Interviewer: The target is UPF0212 protein FQU85_11945, from Halobacteria.

Target sequence: MDRRVVLEAAVPVYDVDTADEAVRIAIAKTGDSLNPDLNYVDIGPATRECPNCGEPENAAFVAADEGLVALELELTVYNVERDEHAARIARSELGRHLADVPLAVLDVADA

Starting nanobody, numbered sequentially: DVQLVESGGGLVNPGGSLRLSCAASGRTFSTYAMGWFRQAPGKEREFVVAIRSNGIIYDAVSLEGRFTISRDNAKNTVYLQINSLRPEDTAVYYCASDRDNLIIALVTPEYYDYWGQGTLVTVSS

The predicted pose of the binder on its target:
């Protein structure tokens, strides 16, 4: 079975002044790290809500010219029987290219 | 407003496992983000794993999934399960909490509001 895996990466950025700038830099940095080997991974800003109140959160937090950006990564893992296996493969593949970037698996669904 | 006390550290053999506990006291624990950090001698404090109040877990991929966080809101306690211990895992492990549940706080030590005093894990070489 093919599985769609959605992950969130907490990507640090430096020398940034605004959230919009931070997001653009984080996307570019992540794309550079994944290409060409993982050029099929979809990269975008995370759609986030405060887990306690449900209000929208920004994908980026910027303080003192540094930022942390929540990026959503999506890829398809082929020929897996279990969701746990798909998640492990996705984390391993992304982790080889995104050293020292914390990752969270958000969802695993049929592709 | 929250007091954190870590326990469960000690001397373990390579390949072993250890479960650390972090007992929290004070106000509402369930809406806080919780994290584990570690500091080896002569090194900076390092992010290990964190959990947001909705249960989403972020971990350092370099640790190869050997570190698992869980929380028990009924016992007001957070756990760190450490498997396949290696000598390079020797460090003081710190529990921390962030009442604002911010993403930056999850991975950045200076944004956590409360810290425990730490518990030492030593892996024999």
């Amino acid at each position: 079975m093919d599985r769609r895996v959605v992950l969130e990466a907490a990507v640090p950025v430096y020398d940034v002044d605004t959230a919009d700038e931070a997001v653009r830099i984080a996307i570019a940095k992540t794309g550079d790290s994944l290409n060409p080997d993982l050029n099929y991974v979809d990269i975008g800003p995370a759609t986030r809500e405060c887990p306690n109140c449900g209000e929208p959160e920004n994908a980026a937090f910027v303080a003192a010219d540094e930022g942390l950006v929540a990026l959503e990564l999506e890829l398809t893992v082929y020929n897996v029987e279990r969701d746990e296996h798909a998640a492990r493969i996705a984390r391993s593949e992304l982790g080889r290219h995104l050293a020292d970037v914390p990752l969270a698996v958000l969802d695993v669904a049929d592709a | 407003d929250v007091q954190l006390v870590e326990s469960g550290g000690g001397l373990v053999n390579p390949g072993g496992s250890l479960r650390l506990s972090c007992a929290a006291s004070g106000r509402t624990f369930s809406t806080y983000a919780m994290g584990w950090f570690r500091q080896a001698p002569g090194k900076e404090r390092e992010f290990v794993v964190a959990i947001r109040s909705n249960g989403i877990i972020y971990d350092a991929v370099s640790l190869e999934g050997r570190f698992t966080i869980s929380r028990d809101n009924a016992k007001n306690t957070v756990y760190l399960q450490i498997n396949s211990l290696r000598p390079e895992d020797t460090a003081v492990y710190y529990c921390a909490s962030d009442r604002d549940n911010l993403i930056i706080a999850l991975v950045t030590p200076e944004y956590y509001d409360y810290w425990g005093q730490g518990t030492l894990v030593t892996v024999s070489s």

Designer: Every structure here, and every gain, loss or tie, is computed rather than measured.

Interviewer: What happens with I57T+Y58V+I104L?

Designer: It scores far below the starting design, our reference. There, the binder's Y58 in CDR2 hydrogen-bonds to target E8 and lies against A104, its I57 grazes the target, and its I104 in CDR3 rests on target F61 and L68. The mutant has no reliable binding pose, so I can't separate the substitutions.

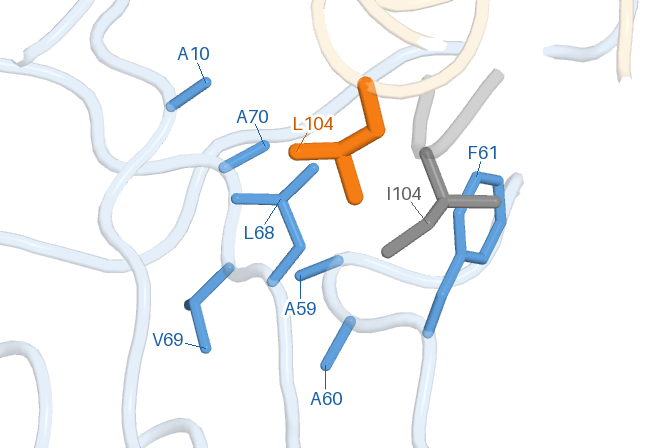
I104L in orange, with the old side chain in gray and target residues including A10, F61 and L68 in blue. These views use one predicted model apiece and draw its polar contacts as dashes; only those that persist from model to model count as bonds in the text.

Interviewer: And Y111R alone?

Designer: That is predicted to be harmful. The CDR3 tyrosine leans on target F61, and with arginine the placement becomes uncertain. Losing an aromatic pairing may matter in this setting.

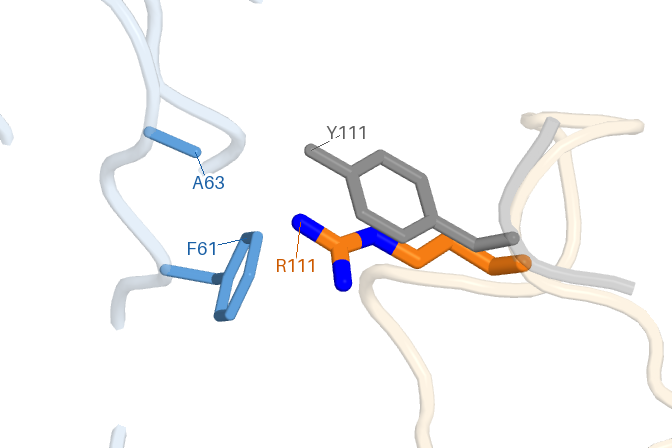
Y111R with target F61 and A63.

Interviewer: What about R52F in CDR2?

Designer: It scores far below the reference. The arginine sits near the like charge of target R48, but also contacts P51 and forms a salt bridge with E57. Phenylalanine cannot make that bridge, which may be why no convincing pose emerges.

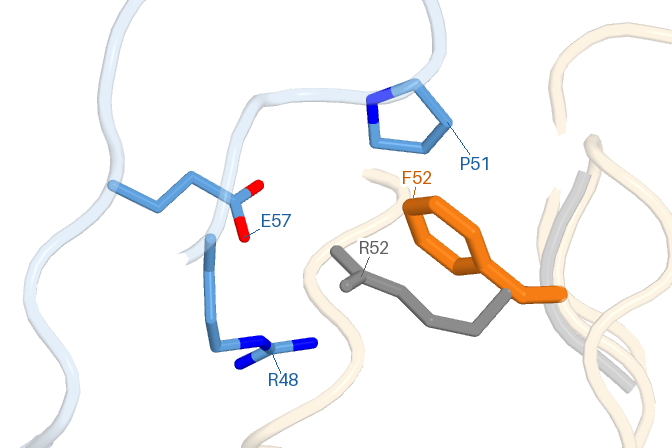
R52F, laid onto the earlier design's pose, with target R48, P51 and E57.

Interviewer: How does Y58V+R99E+I104L do?

Designer: It scores above the start and becomes the reference. Binder L104 keeps isoleucine's partners, F61 and L68, and adds target A10, A59, A60, V69 and A70, a hydrophobic patch well suited to leucine. The binder's V58 gives up the hydrogen bond to E8, while its R52 moves away from R48 and forms a salt bridge with E8. Binder position 99 has no stable contact before or after. Since Y58V and I104L also appeared in a losing mutant, the combination seems to matter.

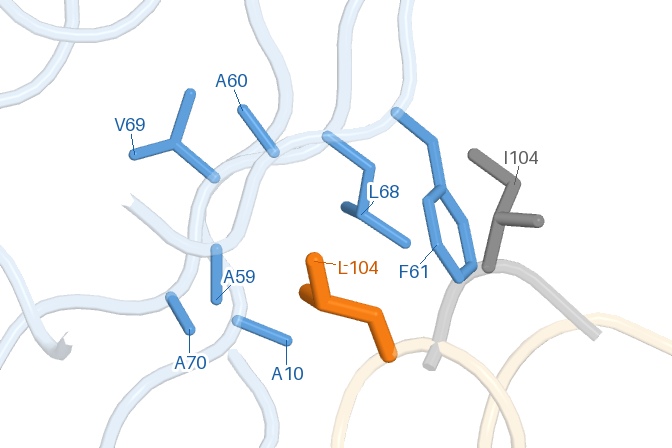
I104L among target A10, A59, A60, F61, L68, V69 and A70.

Interviewer: What does R52Y+L102I+T108G give?

Designer: A large predicted loss, with no dependable pose. The binder's L102 and T108 only brush the target around F61, whereas R52 holds the bridge to E8. Removing that charge is a plausible cause, though it isn't isolated.

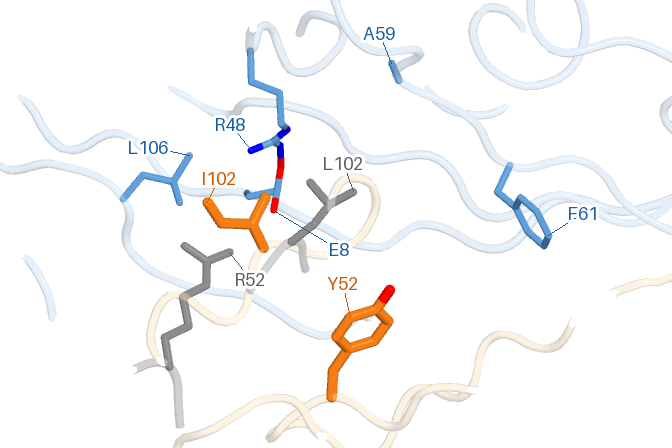
L102I and R52Y with target E8, R48, F61 and L106.

Interviewer: And D59A in CDR2?

Designer: It is predicted to be very harmful. The aspartate forms a salt bridge with R91 on a target helix, and its backbone hydrogen-bonds to that of target L103. Alanine leaves the pose unresolved, perhaps because so short a side chain offers this region little support.

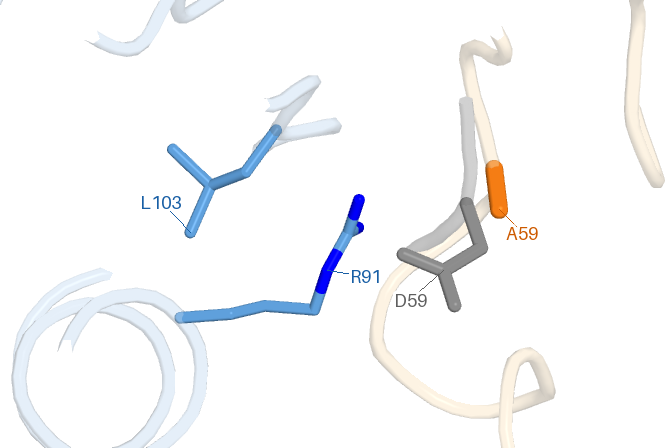
D59A with target R91 and L103.

Interviewer: How about L102Y+A105L+Y111F, all in CDR3?

Designer: That mutant falls far below the reference. All three positions lie by target F61, with only Y111 in firm contact. Two side chains grow, so crowding is possible, but without a trustworthy pose that is a guess.

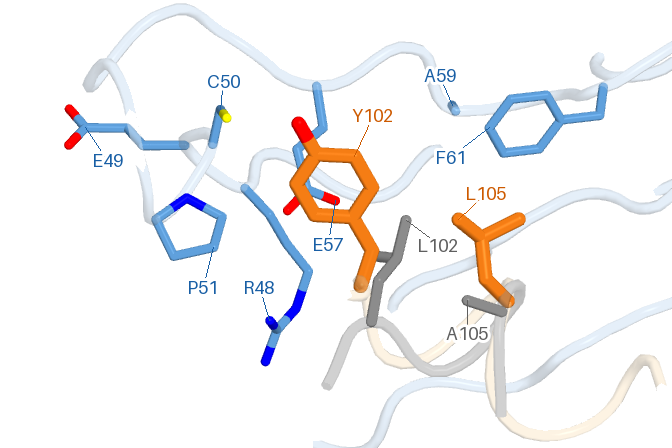
L102Y and A105L with target residues including R48, E57 and F61.

Interviewer: What comes of V58I+V107T+Y111H?

Designer: It scores far below the reference and cannot be placed with confidence. Binder V58 skims the target, V107 rests on target P102, and Y111 on F61. Threonine and histidine bring more polarity to those nonpolar contacts, which could be the cost.

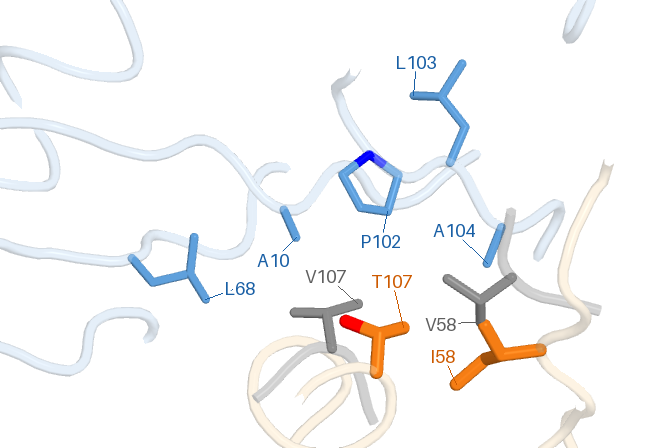
V58I and V107T with target A10, L68, P102, L103 and A104.

Interviewer: And Y111R on the present reference?

Designer: This time it is predicted to be helpful, and it is kept. Arginine lies against target F61 as tyrosine did, despite coming near the positive R48. Its long, flat-ended side chain can suit an aromatic ring, but the contacts don't explain the reversal. The background now carries Y58V+R99E+I104L, and the effect depends on it.

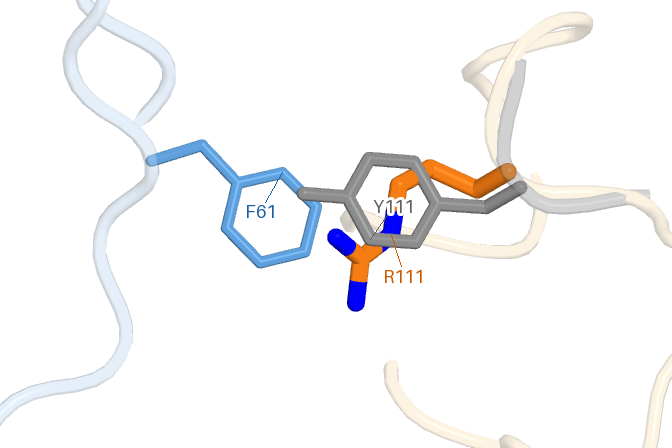
Y111R beside target F61.

Interviewer: What does L104W do?

Designer: It scores far below the reference, with no credible pose. Leucine nestles into the target patch around A10, F61 and L68, and tryptophan is probably too bulky to sit there the same way.

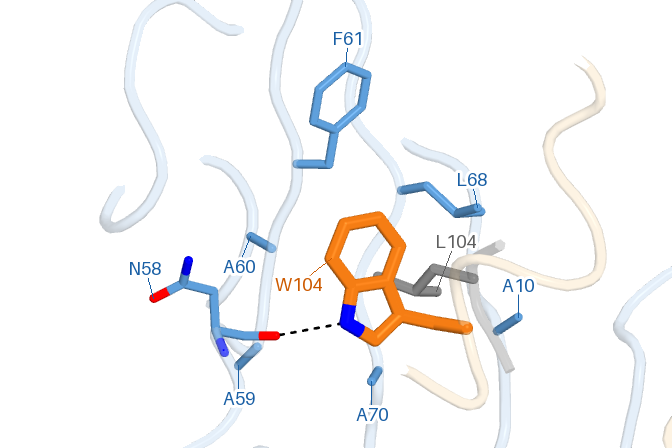
L104W with target residues including A10, F61, L68 and A70.

Interviewer: And L102F?

Designer: It scores above the reference and replaces it. Leucine lies against target R48, and phenylalanine keeps that contact while reaching A70. The broader ring likely covers more surface, and aromatic faces pair well with arginine.

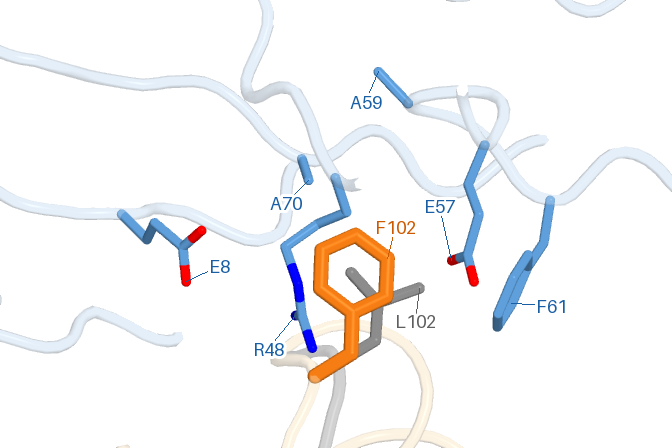
L102F with target residues including R48, A59 and A70.

Interviewer: How does I56G+L104W+R111L fare?

Designer: It is predicted to be very harmful. Glycine loses isoleucine's contact with target L106, and binder L111 no longer holds F61. Binder W104 stays on most of its patch and hydrogen-bonds to the backbone of target A59, but loses A10. Elsewhere, binder F47 leaves target P102 and binder D59 loses its backbone bond to L103. New contacts from binder F102 apparently don't compensate.

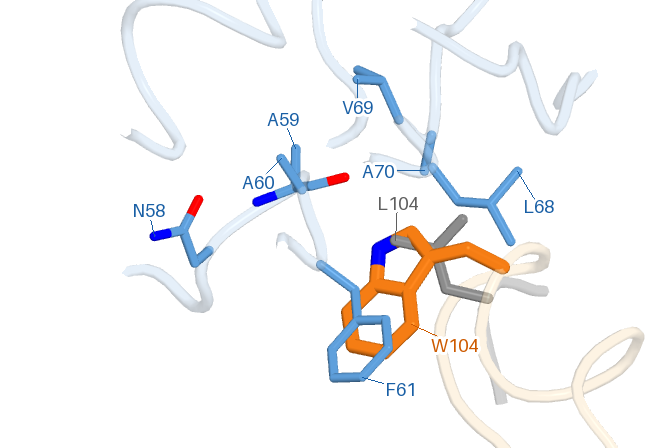
L104W with target residues including A59, F61, L68 and A70.

Interviewer: What about V107I?

Designer: It scores below the reference. Both side chains touch target P102, but isoleucine trades A10 for L68. Valine's smaller size may fit better beside the patch that binder L104 occupies.

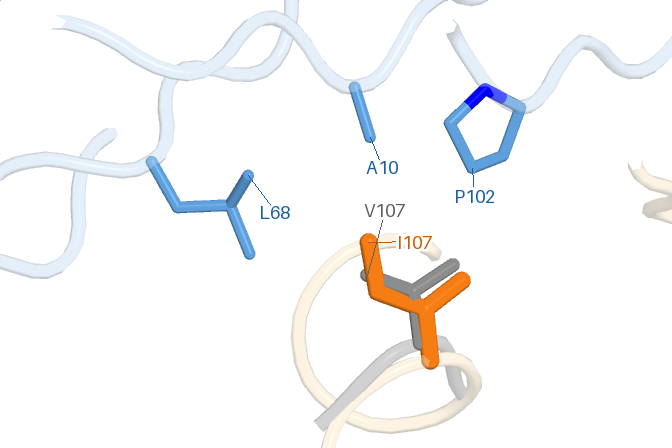
V107I with target A10, L68 and P102.

Interviewer: What is the result for R52K+D59L+P109A?

Designer: They are predicted to be helpful together, and all three carry forward. Lysine preserves the salt bridge to target E8. Binder L59 gives up the bridge to R91, but hydrogen-bonds to it through the backbone and keeps the backbone pairing with L103. Binder position 109 stays without a lasting contact. Meanwhile, framework V61 and S62 gain backbone hydrogen bonds with target A99, which may outweigh the lost bridge. So position 59 can do without a charge here, though no single substitution earns the credit.

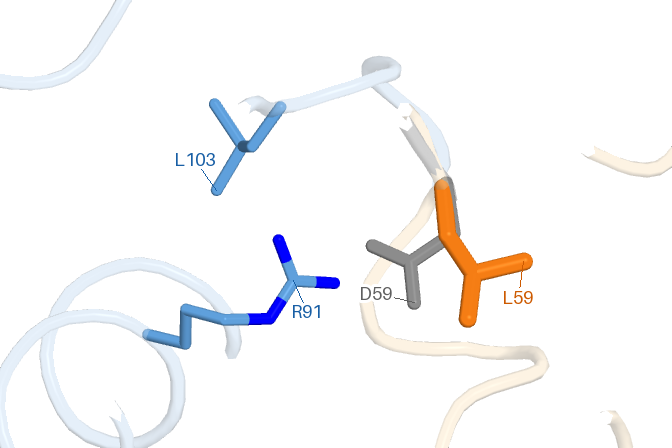
D59L with target R91 and L103.

Interviewer: And V58M+F102K+I103A?

Designer: That scores far below the reference, and the pose is uncertain. Binder V58 has only glancing contacts, but F102 covers target R48, A59 and A70, and I103 lies across E8, A9 and A10. Lysine would bring a positive charge toward R48 and alanine would remove hydrophobic bulk, so either could hurt.

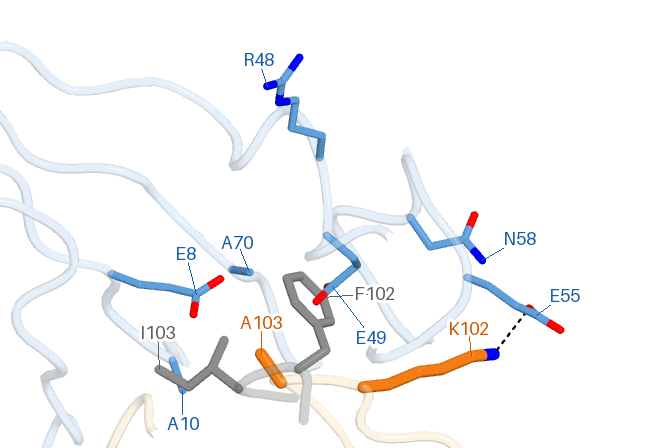
F102K and I103A with target residues including E8, A10, R48 and A70.

Interviewer: How does I57T+L59D+F102L compare?

Designer: It is predicted to be very harmful. Binder T57 grazes the target much as isoleucine did. Binder D59 regains its salt bridge to R91, but V61 loses its backbone bond to target A99. Binder L102 keeps R48 while losing A59 and A70, consistent with the earlier gain from phenylalanine. Restoring a salt bridge need not improve the whole interface.

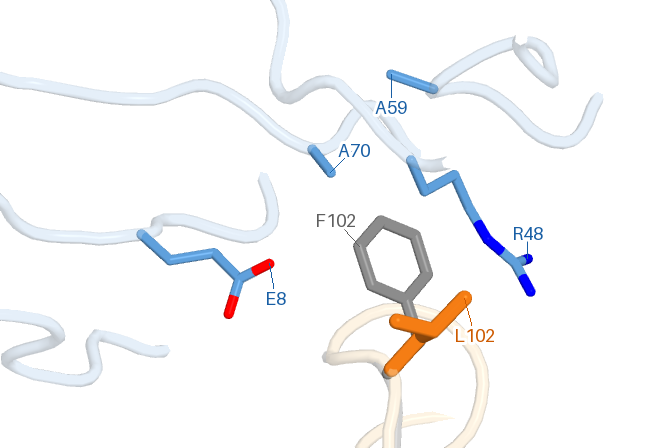
F102L with target E8, R48, A59 and A70.

Interviewer: Which design comes out best overall?

Designer: The one carrying R52K+Y58V+D59L+R99E+L102F+I104L+P109A+Y111R. It scores far above the start, and its interface is predicted with confidence.

Its sequence: DVQLVESGGGLVNPGGSLRLSCAASGRTFSTYAMGWFRQAPGKEREFVVAIKSNGIIVLAVSLEGRFTISRDNAKNTVYLQINSLRPEDTAVYYCASDEDNFILALVTAERYDYWGQGTLVTVSS

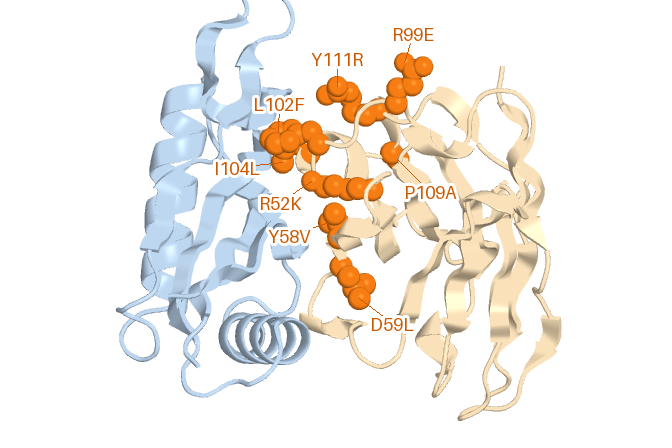
The whole final complex, with the target pale blue, the binder pale orange and side chains that differ from the start as orange spheres.

Interviewer: What does this target want from a binder?

Designer: The predictions favor a CDR3 of well-sized hydrophobic side chains on the target's strands. That means leucine at 104 in the patch around A10, F61 and L68, phenylalanine at 102 against R48 and A70, isoleucine at 103 over E8 to A10, and valine at 107 by P102. Arginine at 111 suits target F61, though its benefit depends on the background.

In CDR2, they favor a positive charge at 52 for target E8, isoleucine at 56 against L106, and backbone pairing between 59 and target L103. The framework also takes part, with F47 on target P102, V61 and S62 bonding to A99, and E64 forming a salt bridge with R91.

They disfavor aromatics at binder position 52, alanine at 59, tryptophan at 104 and isoleucine at 107. Any substitution is best judged in its own background, since the same one can lose in one design and win in another.